The target is a YbaB/EbfC family DNA-binding protein from Mycobacteriaceae: MTGLADRVVARIARQRDLLHSLNEHCDAIRVRATTRNRAVSVEVDAMGGLTDLTLGSAATQLSPNDLSELIVNIGQTAAKAALSRRDQLVAQFRAEFDQLRADPSDEPHGNPT

The starting binder is an 81-residue miniprotein: EEEEEEEEEKKKKKRKKIIRKLQRSIDKILKILVSPFLKIEDDKGGGSQFEEFLKILIKVVEDLLDILKEAIEELEEEEEE

Here is the predicted structure of the unmutated complex.
């Protein structure tokens, strides 16, 4: 007969666990983008930080300015994909967290229709 | 006798009331903290702010859970006297 105290602790602990899970999944985001001819390949994390840059043999045929533009463009593509993945993780977290915060007695103020 | 049973019932009722008040306080604190975090997700330029706030939120929830467990332990110690 663990009762009310155990149920209250368990609910708050599950909310904590959801936050830890979100943090772990976001920390694990790595997105790689590579140009068609493999001249440039980049990897970024969830904050858009560059974690790897690789230049292939095709990169040697580009001017310094063209190479710079290609790196920036492919890096921006990878960063967009990483942010999109983070948005998906947050949306899943929101759904699960709201479900835990729901109070059966608090829902009389839903839609007034 | 009767007096002892009535005193025991009052202690159990008081303990449950204290636990419910703690739960409501924690729920209010979490509601206040989580709502701004969810709004940050709409700010595409705030990647490091998102991560920093998430870690702070985790720290606060851990501290609230510790406080709750300590309060429950104190109530149980009073019961064992």
């Amino acid at each position: 007969m663990t009762g009310l105290a155990d149920r209250v602790v368990a609910r708050i602990a599950r909310q904590r666990d959801l936050l830890h899970s979100l943090n772990e999944h976001c920390d694990a985001i790595r997105v790689r983008a590579t140009t068609r001819n493999r001249a440039v390949s980049v990897e970024v994390d969830a904050m858009g930080g560059l974690t790897d840059l690789t230049l292939g043999s095709a990169a040697t045929q580009l001017s310094p300015n063209d190479l710079s533009e290609l790196i920036v463009n492919i890096g921006q593509t990878a960063a967009k994909a990483a942010l999109s993945r983070r948005d998906q993780l947050v949306a899943q977290f929101r759904a699960e967290f709201d479900q835990l915060r729901a109070d059966p007695s608090d829902e009389p103020h839903g839609n007034p229709t | 006798e009767e007096e002892e049973e009535e005193e025991e019932e009052k202690k159990k009722k008081k303990r449950k009331k204290i636990i419910r008040k703690l739960q409501r306080s924690i729920d209010k604190i979490l509601k206040i903290l989580v709502s701004p975090f969810l709004k940050i997700e709409d700010d595409k330029g705030g990647g490091s702010q998102f991560e920093e706030f998430l870690k702070i939120l985790i720290k606060v929830v851990e501290d609230l859970l510790d406080i709750l467990k300590e309060a429950i332990e104190e109530l149980e110690e009073e019961e064992e006297e």

The binder lays two helices against a mostly helical site. Its first helix covers target L4, V8 and R11, then reaches F93 and F97. Its second runs from target C26 and M47 past L19, R16 and I12 to A5. Every structure and effect described here is a computer prediction, not a measurement. Substitutions are always in the binder.

## Design 1: V34I/F50W/L68M

V34 rests on target F97, F50 on target C26, R86 and V90, and L68 on target V8 and V9. Against the starting binder, the variant's predicted binding is judged far worse. No reliable complex emerges. Tryptophan may crowd the site of F50, but no single substitution can be blamed.

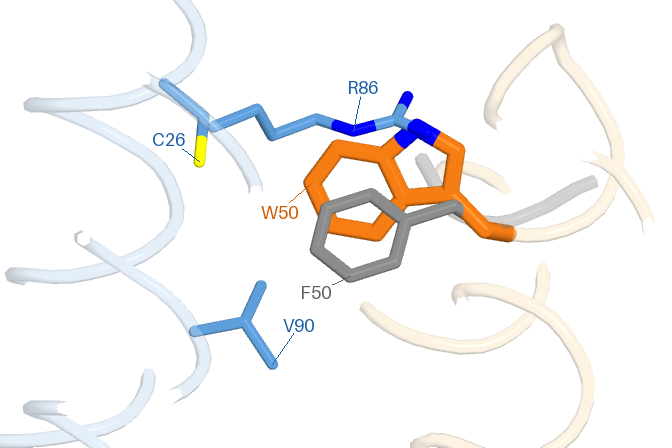
F50W beside target C26, R86 and V90, with the old side chain gray, the new one orange and target residues blue. The close-ups each come from a single predicted structure, whose polar contacts are dashed; only those that persist from model to model count as bonds in the text.

## Design 2: G46S

G46, in the second helix, only grazes target R86. Predicted binding after G46S is about the same. Serine finds no lasting partner, which probably explains the indifference.

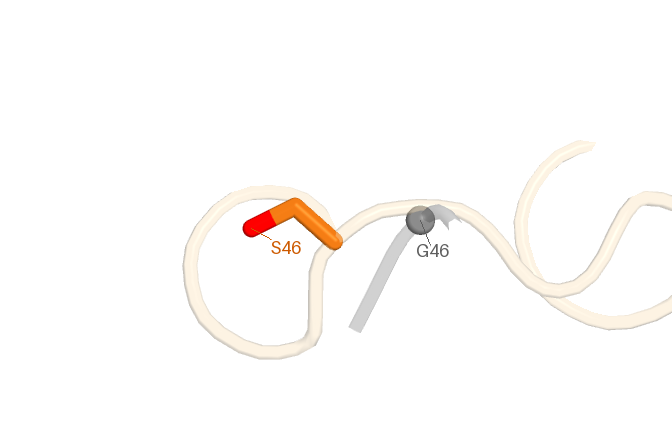
G46S, with no target residue near enough to draw.

## Design 3: D43E/V61W/L68N

Loop residue D43 has no stable target contact, V61 lies against target R16 and L19, and L68 covers target V8 and V9. With D43E/V61W/L68N in place, modelled binding falls sharply. The binder's placement becomes uncertain. A bulky ring at 61 or a polar amide facing two valines could each be responsible.

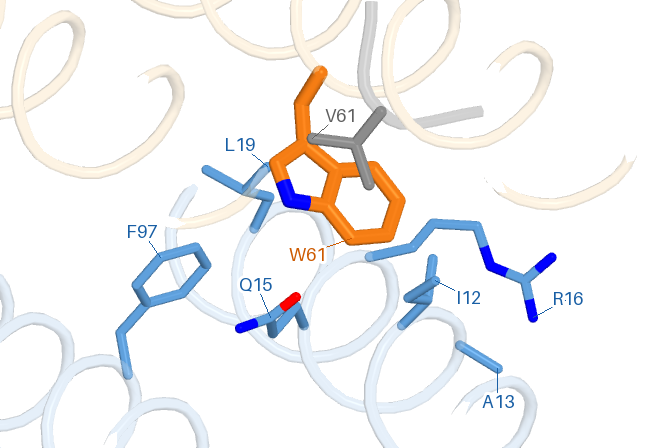
V61W among target I12, A13, Q15, R16, L19 and F97.

## Design 4: R20L/F50E/K69M

R20 touches target L4, K69 touches target V9, and F50 spans target C26, R86 and V90. Predicted affinity following R20L/F50E/K69M turns out much lower. The model cannot settle on a complex. Replacing a well-packed ring with a charge at 50 is a plausible cause, though not an isolated one.

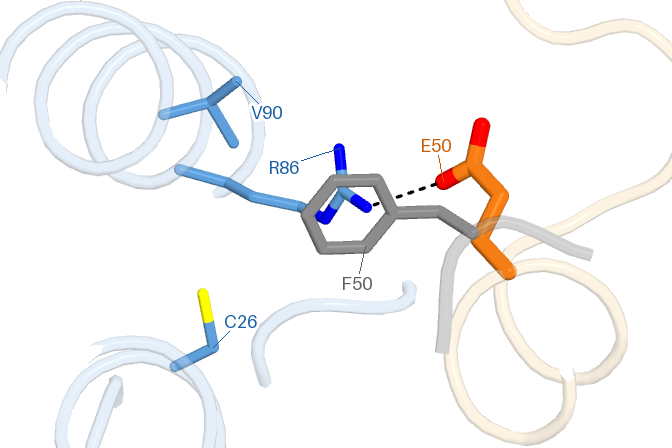
F50E with target C26, R86 and V90.

## Design 5: F37H/E51A/K69Q

F37 contacts target L22 and F93, and K69 meets target V9. E51 lies on target M47, near the like charge of target D27. In the prediction, this variant binds far less strongly than the running best. No dependable arrangement appears, so any benefit from removing the repulsion is hidden, perhaps by the more polar ring at 37.

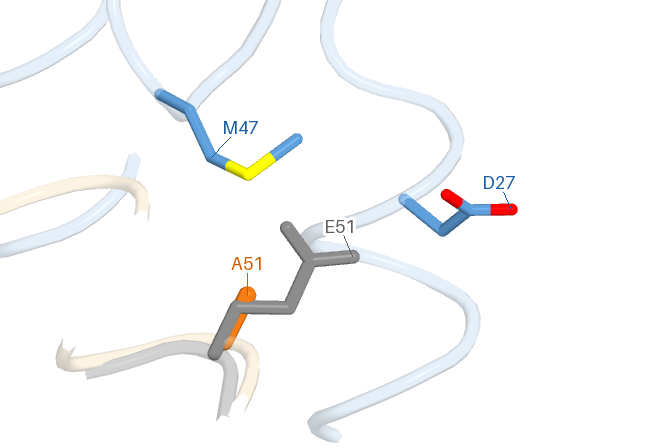
E51A near target D27 and M47.

## Design 6: Q23E

Q23, in the first helix, leans on target V8. The complex bearing Q23E is predicted to be tighter than with the running best. Glutamate keeps the V8 contact and also packs against target R11, forming a salt bridge. The likely benefit is a complementary charge with almost no change in shape. This design becomes the running best.

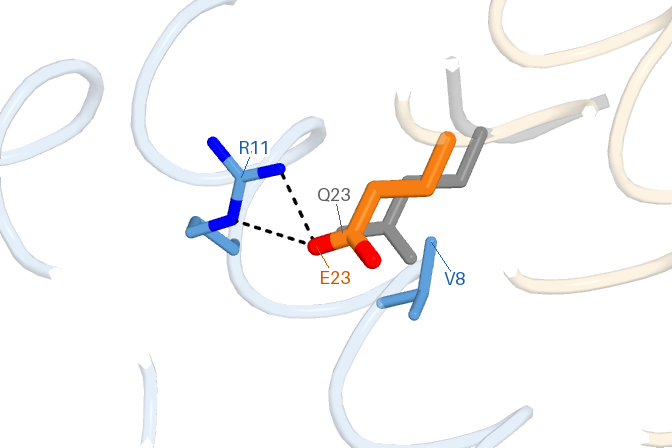
Q23E with target V8 and R11.

## Design 7: K12Q

K12 touches M1 at the tip of the target chain. The K12Q variant's computed binding is judged equivalent to the running best. Glutamine only brushes M1, suggesting that this peripheral contact matters little, and K12 stays.

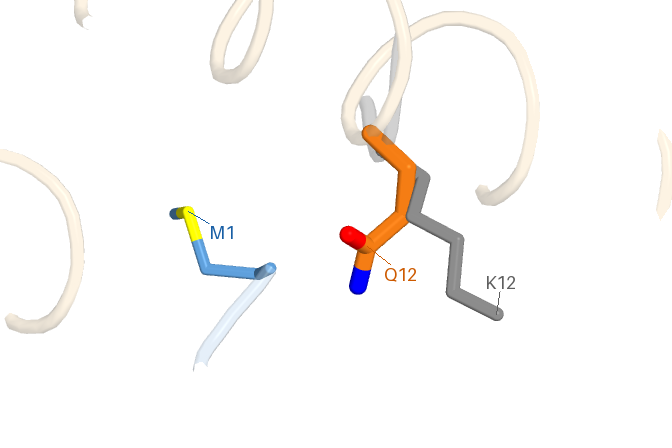
K12Q next to target M1.

## Design 8: K69L

K69 rests on target V9, close to the positive charge of target R16. Predicted binding after K69L is essentially the same. Leucine keeps the V9 contact and removes the repulsion, while binder E41 gains a hydrogen bond to the backbone of target D87. These apparent gains bring no clear advantage, and K69 stays.

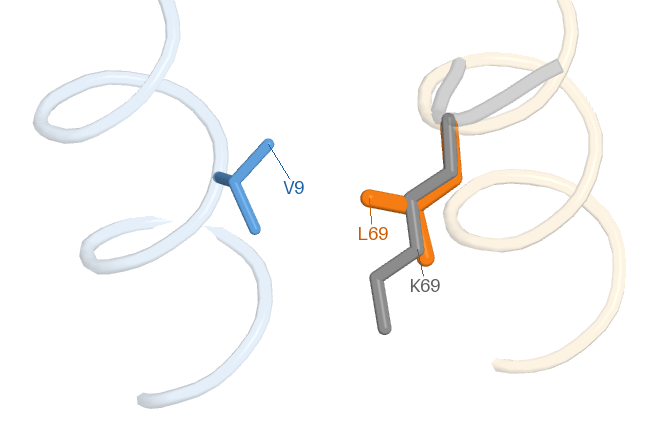
K69L against target V9.

## Design 9: F37Y

F37 sits against target L22 and F93. With F37Y in place, predicted binding falls. Tyrosine holds neither contact steadily. Its added hydroxyl probably fits poorly in this nonpolar patch.

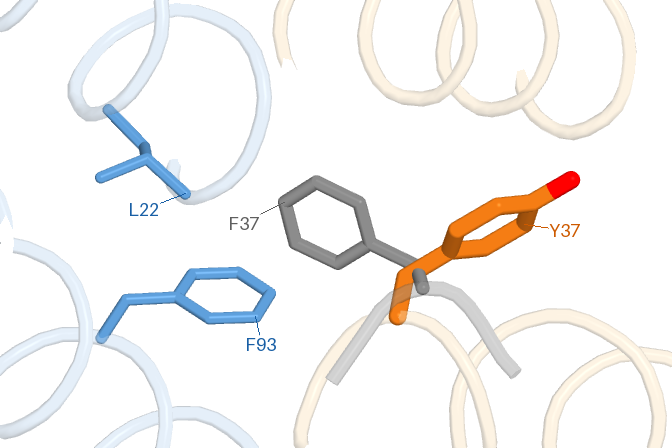
F37Y with target L22 and F93.

## Design 10: V34I/F37M/E62I

V34 touches target F97, and F37 touches target L22 and F93. E62 forms a salt bridge with target R16 and a hydrogen bond to target H20. Computed affinity following V34I/F37M/E62I turns out far lower. No trustworthy complex results. Isoleucine can make neither polar bond, and methionine lacks the flat ring of F37, so either or both may contribute.

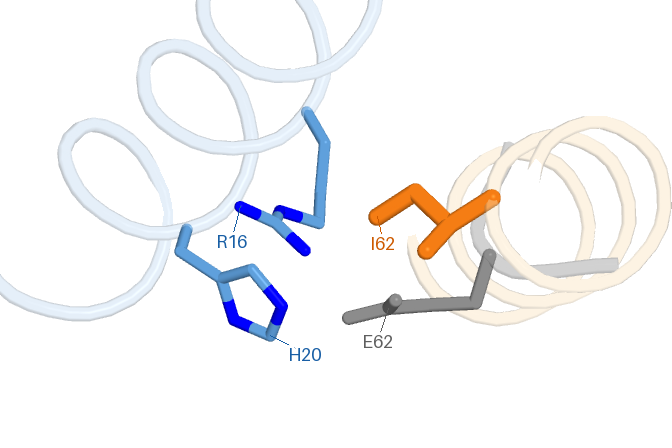
E62I laid onto the earlier design's pose, with target R16 and H20.

## Design 11: L54Y

L54, in the second helix, nestles against target L22 and N23. The model suggests that the L54Y variant binds much less strongly than the running best. Tyrosine keeps N23, trades L22 for target L19 and hydrogen-bonds to target H20, but binder F50 loses target C26 and V90. The larger ring seems to disrupt neighboring packing worth more than the new bond.

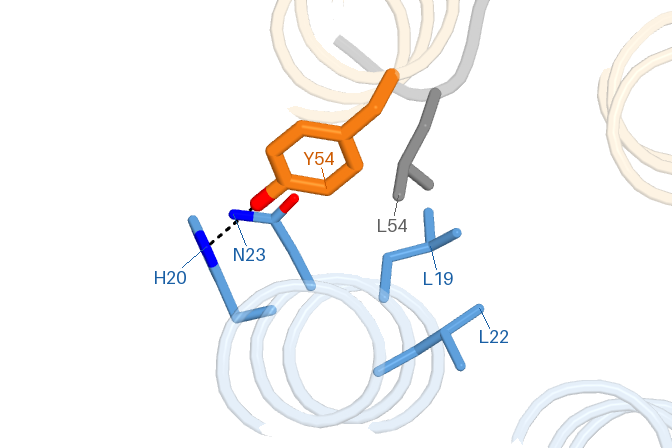
L54Y among target L19, H20, L22 and N23.

## Design 12: I19V/L30T/K55N

I19 covers target L4, A5 and V8. L30 lightly touches target Q15 and F97, and K55 grazes target N23. The predicted complex bearing I19V/L30T/K55N is looser than with the running best. Valine exchanges A5 for target M1, the contacts at 30 and 55 remain faint, and binder E62 loses its salt bridge to target R16. Reduced nonpolar bulk at 19 and 30 may be the cause.

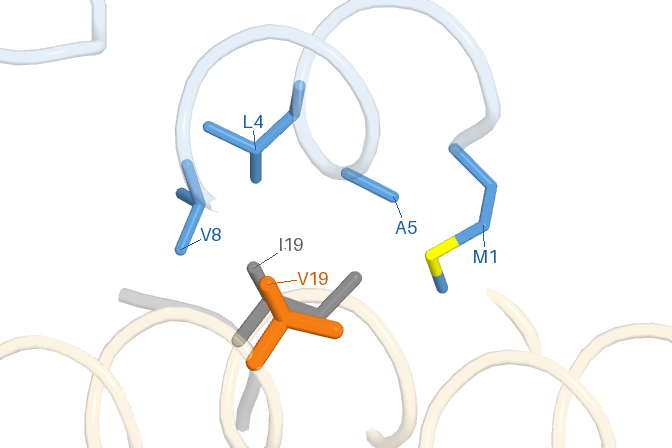
I19V with target M1, L4, A5 and V8.

## Design 13: D27P

Binder D27, within the first helix, forms a salt bridge with target R11. The variant's predicted binding is judged far worse than the running best. Its position on the target is unresolved. Proline removes the charge and tends to break helices, and either effect could explain the loss.

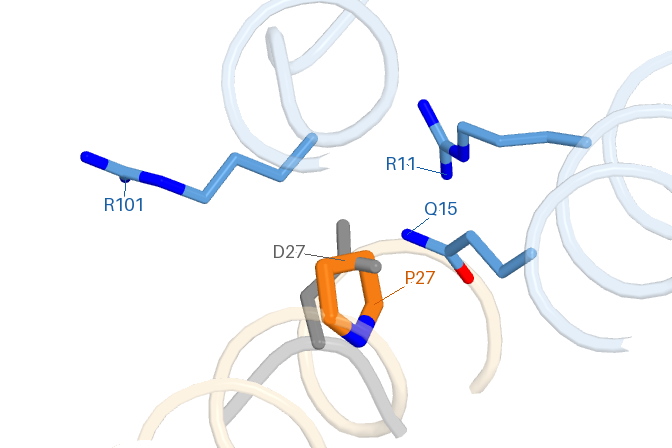
D27P near target R11, Q15 and R101.

## Design 14: F50L

F50 reaches target C26, R86 and V90. Modelled binding after F50L is weaker. Leucine retains only R86, apparently too small to span the patch. Since the larger tryptophan and charged glutamate also appeared in poorer designs, phenylalanine looks well matched here.

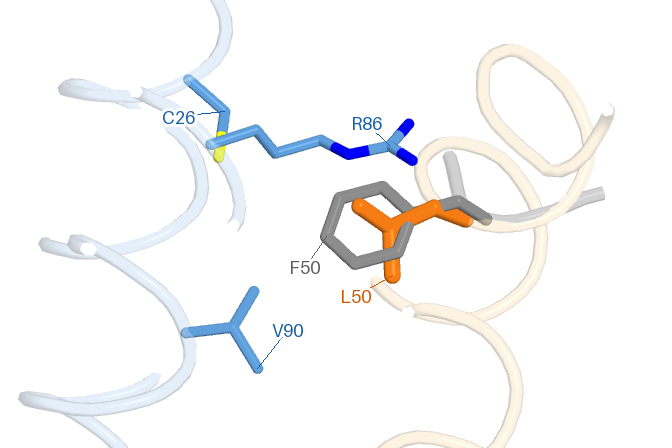
F50L with target C26, R86 and V90.

## Design 15: R15Y/L38F/L57I

R15 has no consistent target partner, L38 lies on target F93 and R94, and L57 lies on target L19. With R15Y/L38F/L57I in place, predicted binding drops steeply. No credible complex is found. Reshaping two packed leucines may spoil the fit, but there are no new contacts to confirm it.

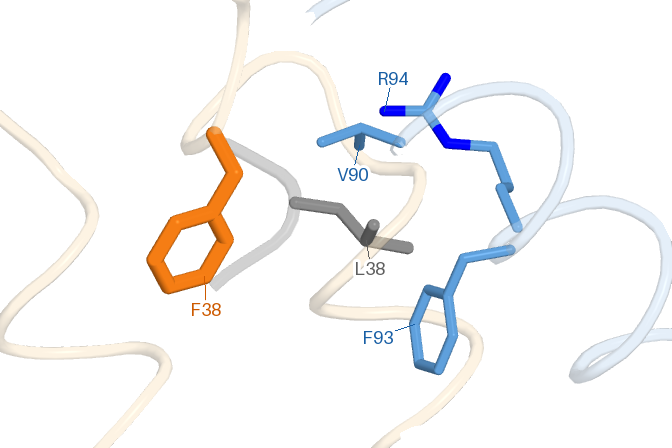
L38F laid onto the earlier design's pose, with target V90, F93 and R94.

## Design 16: V34L

V34 contacts target F97. Predicted affinity following V34L turns out practically unchanged. Leucine also reaches target F93, while binder L68 loses target V8, and the two changes may cancel. V34 stays.

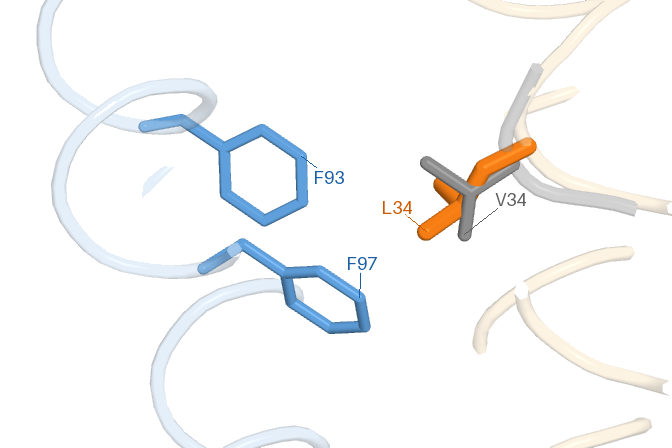
V34L against target F93 and F97.

## Design 17: K31D/E51Y/L65Y

K31 skims target R101, E51 lies on target M47 near the acidic target D27, and L65 contacts target I12, A13 and R16. This variant is predicted to bind more strongly than the running best.

Binder D31 now forms a salt bridge with R101. Y51 sheds the repulsion and covers target C26, A46 and M47, while Y65 adds target V9 to the leucine's contacts. Elsewhere, binder L68 gains target I12 and binder E62 loses its salt bridge to R16. Better charge matching and broader packing probably outweigh that loss, though individual credit cannot be assigned. All three substitutions join Q23E in the running best.

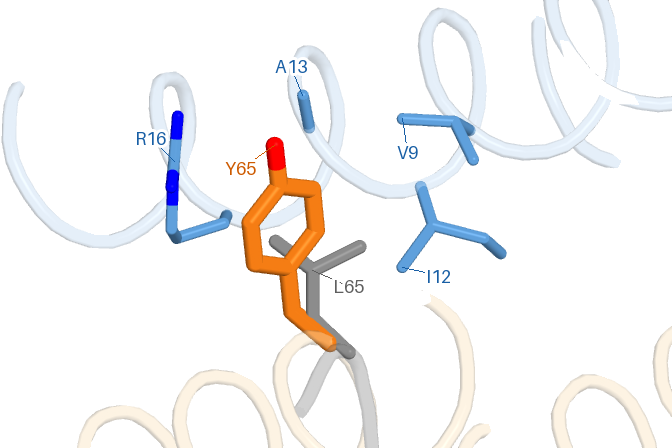
L65Y among target V9, I12, A13 and R16.

## Design 18: I19L

I19 lies against target L4, A5 and V8. The predicted complex bearing I19L is about as tight as with the running best. Leucine, equal in size, keeps the same partners. Binder Y51 gains target R86 and binder Y65 loses target I12, in what looks like an even trade. I19 stays.

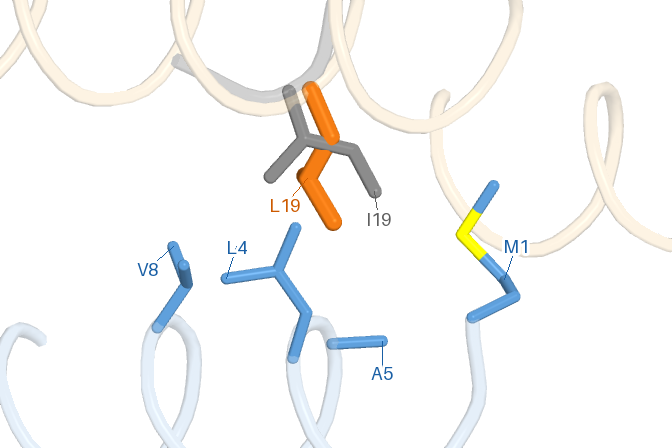
I19L with target M1, L4, A5 and V8.

## What the target wants

The best design overall is design 17, which carries Q23E/K31D/E51Y/L65Y and is predicted to bind far better than the start: EEEEEEEEEKKKKKRKKIIRKLERSIDKILDILVSPFLKIEDDKGGGSQFYEFLKILIKVVEDLYDILKEAIEELEEEEEE

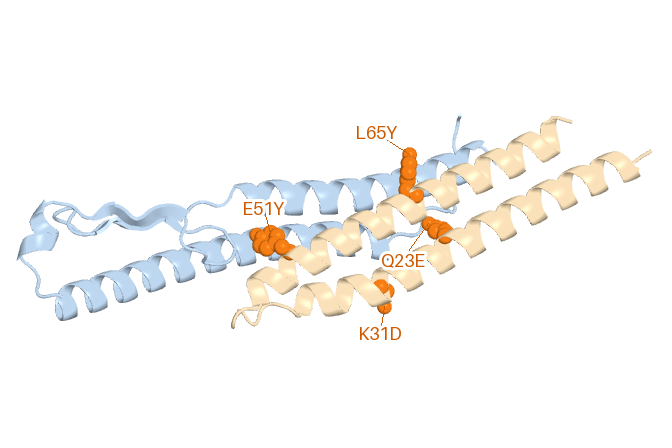
The final complex, with the target pale blue, the binder pale orange and the changed side chains as orange spheres.

The predictions favor acidic residues on the binder's first helix: E23 and D27 facing target R11, and D31 facing target R101. The evidence is cleanest for E23, which was introduced alone.

They also favor closely fitted nonpolar side chains. Binder F37 suits target L22, F50 spans target C26, R86 and V90, and L54 fits against target L22 and N23. Binder L38, L57, V61 and L68 extend this surface, though they were changed only in combinations. Tyrosines at 51 and 65, introduced together with D31, spread over the target's M47 and I12 patches.

Some latitude remains for isoleucine or leucine at binder position 19, valine or leucine at 34, and modest changes at 12, 46 and 69. The predictions argue against a hydroxyl on the ring at 37, shrinking 50 to leucine, enlarging 54 to tyrosine, and putting proline in the helix at 27.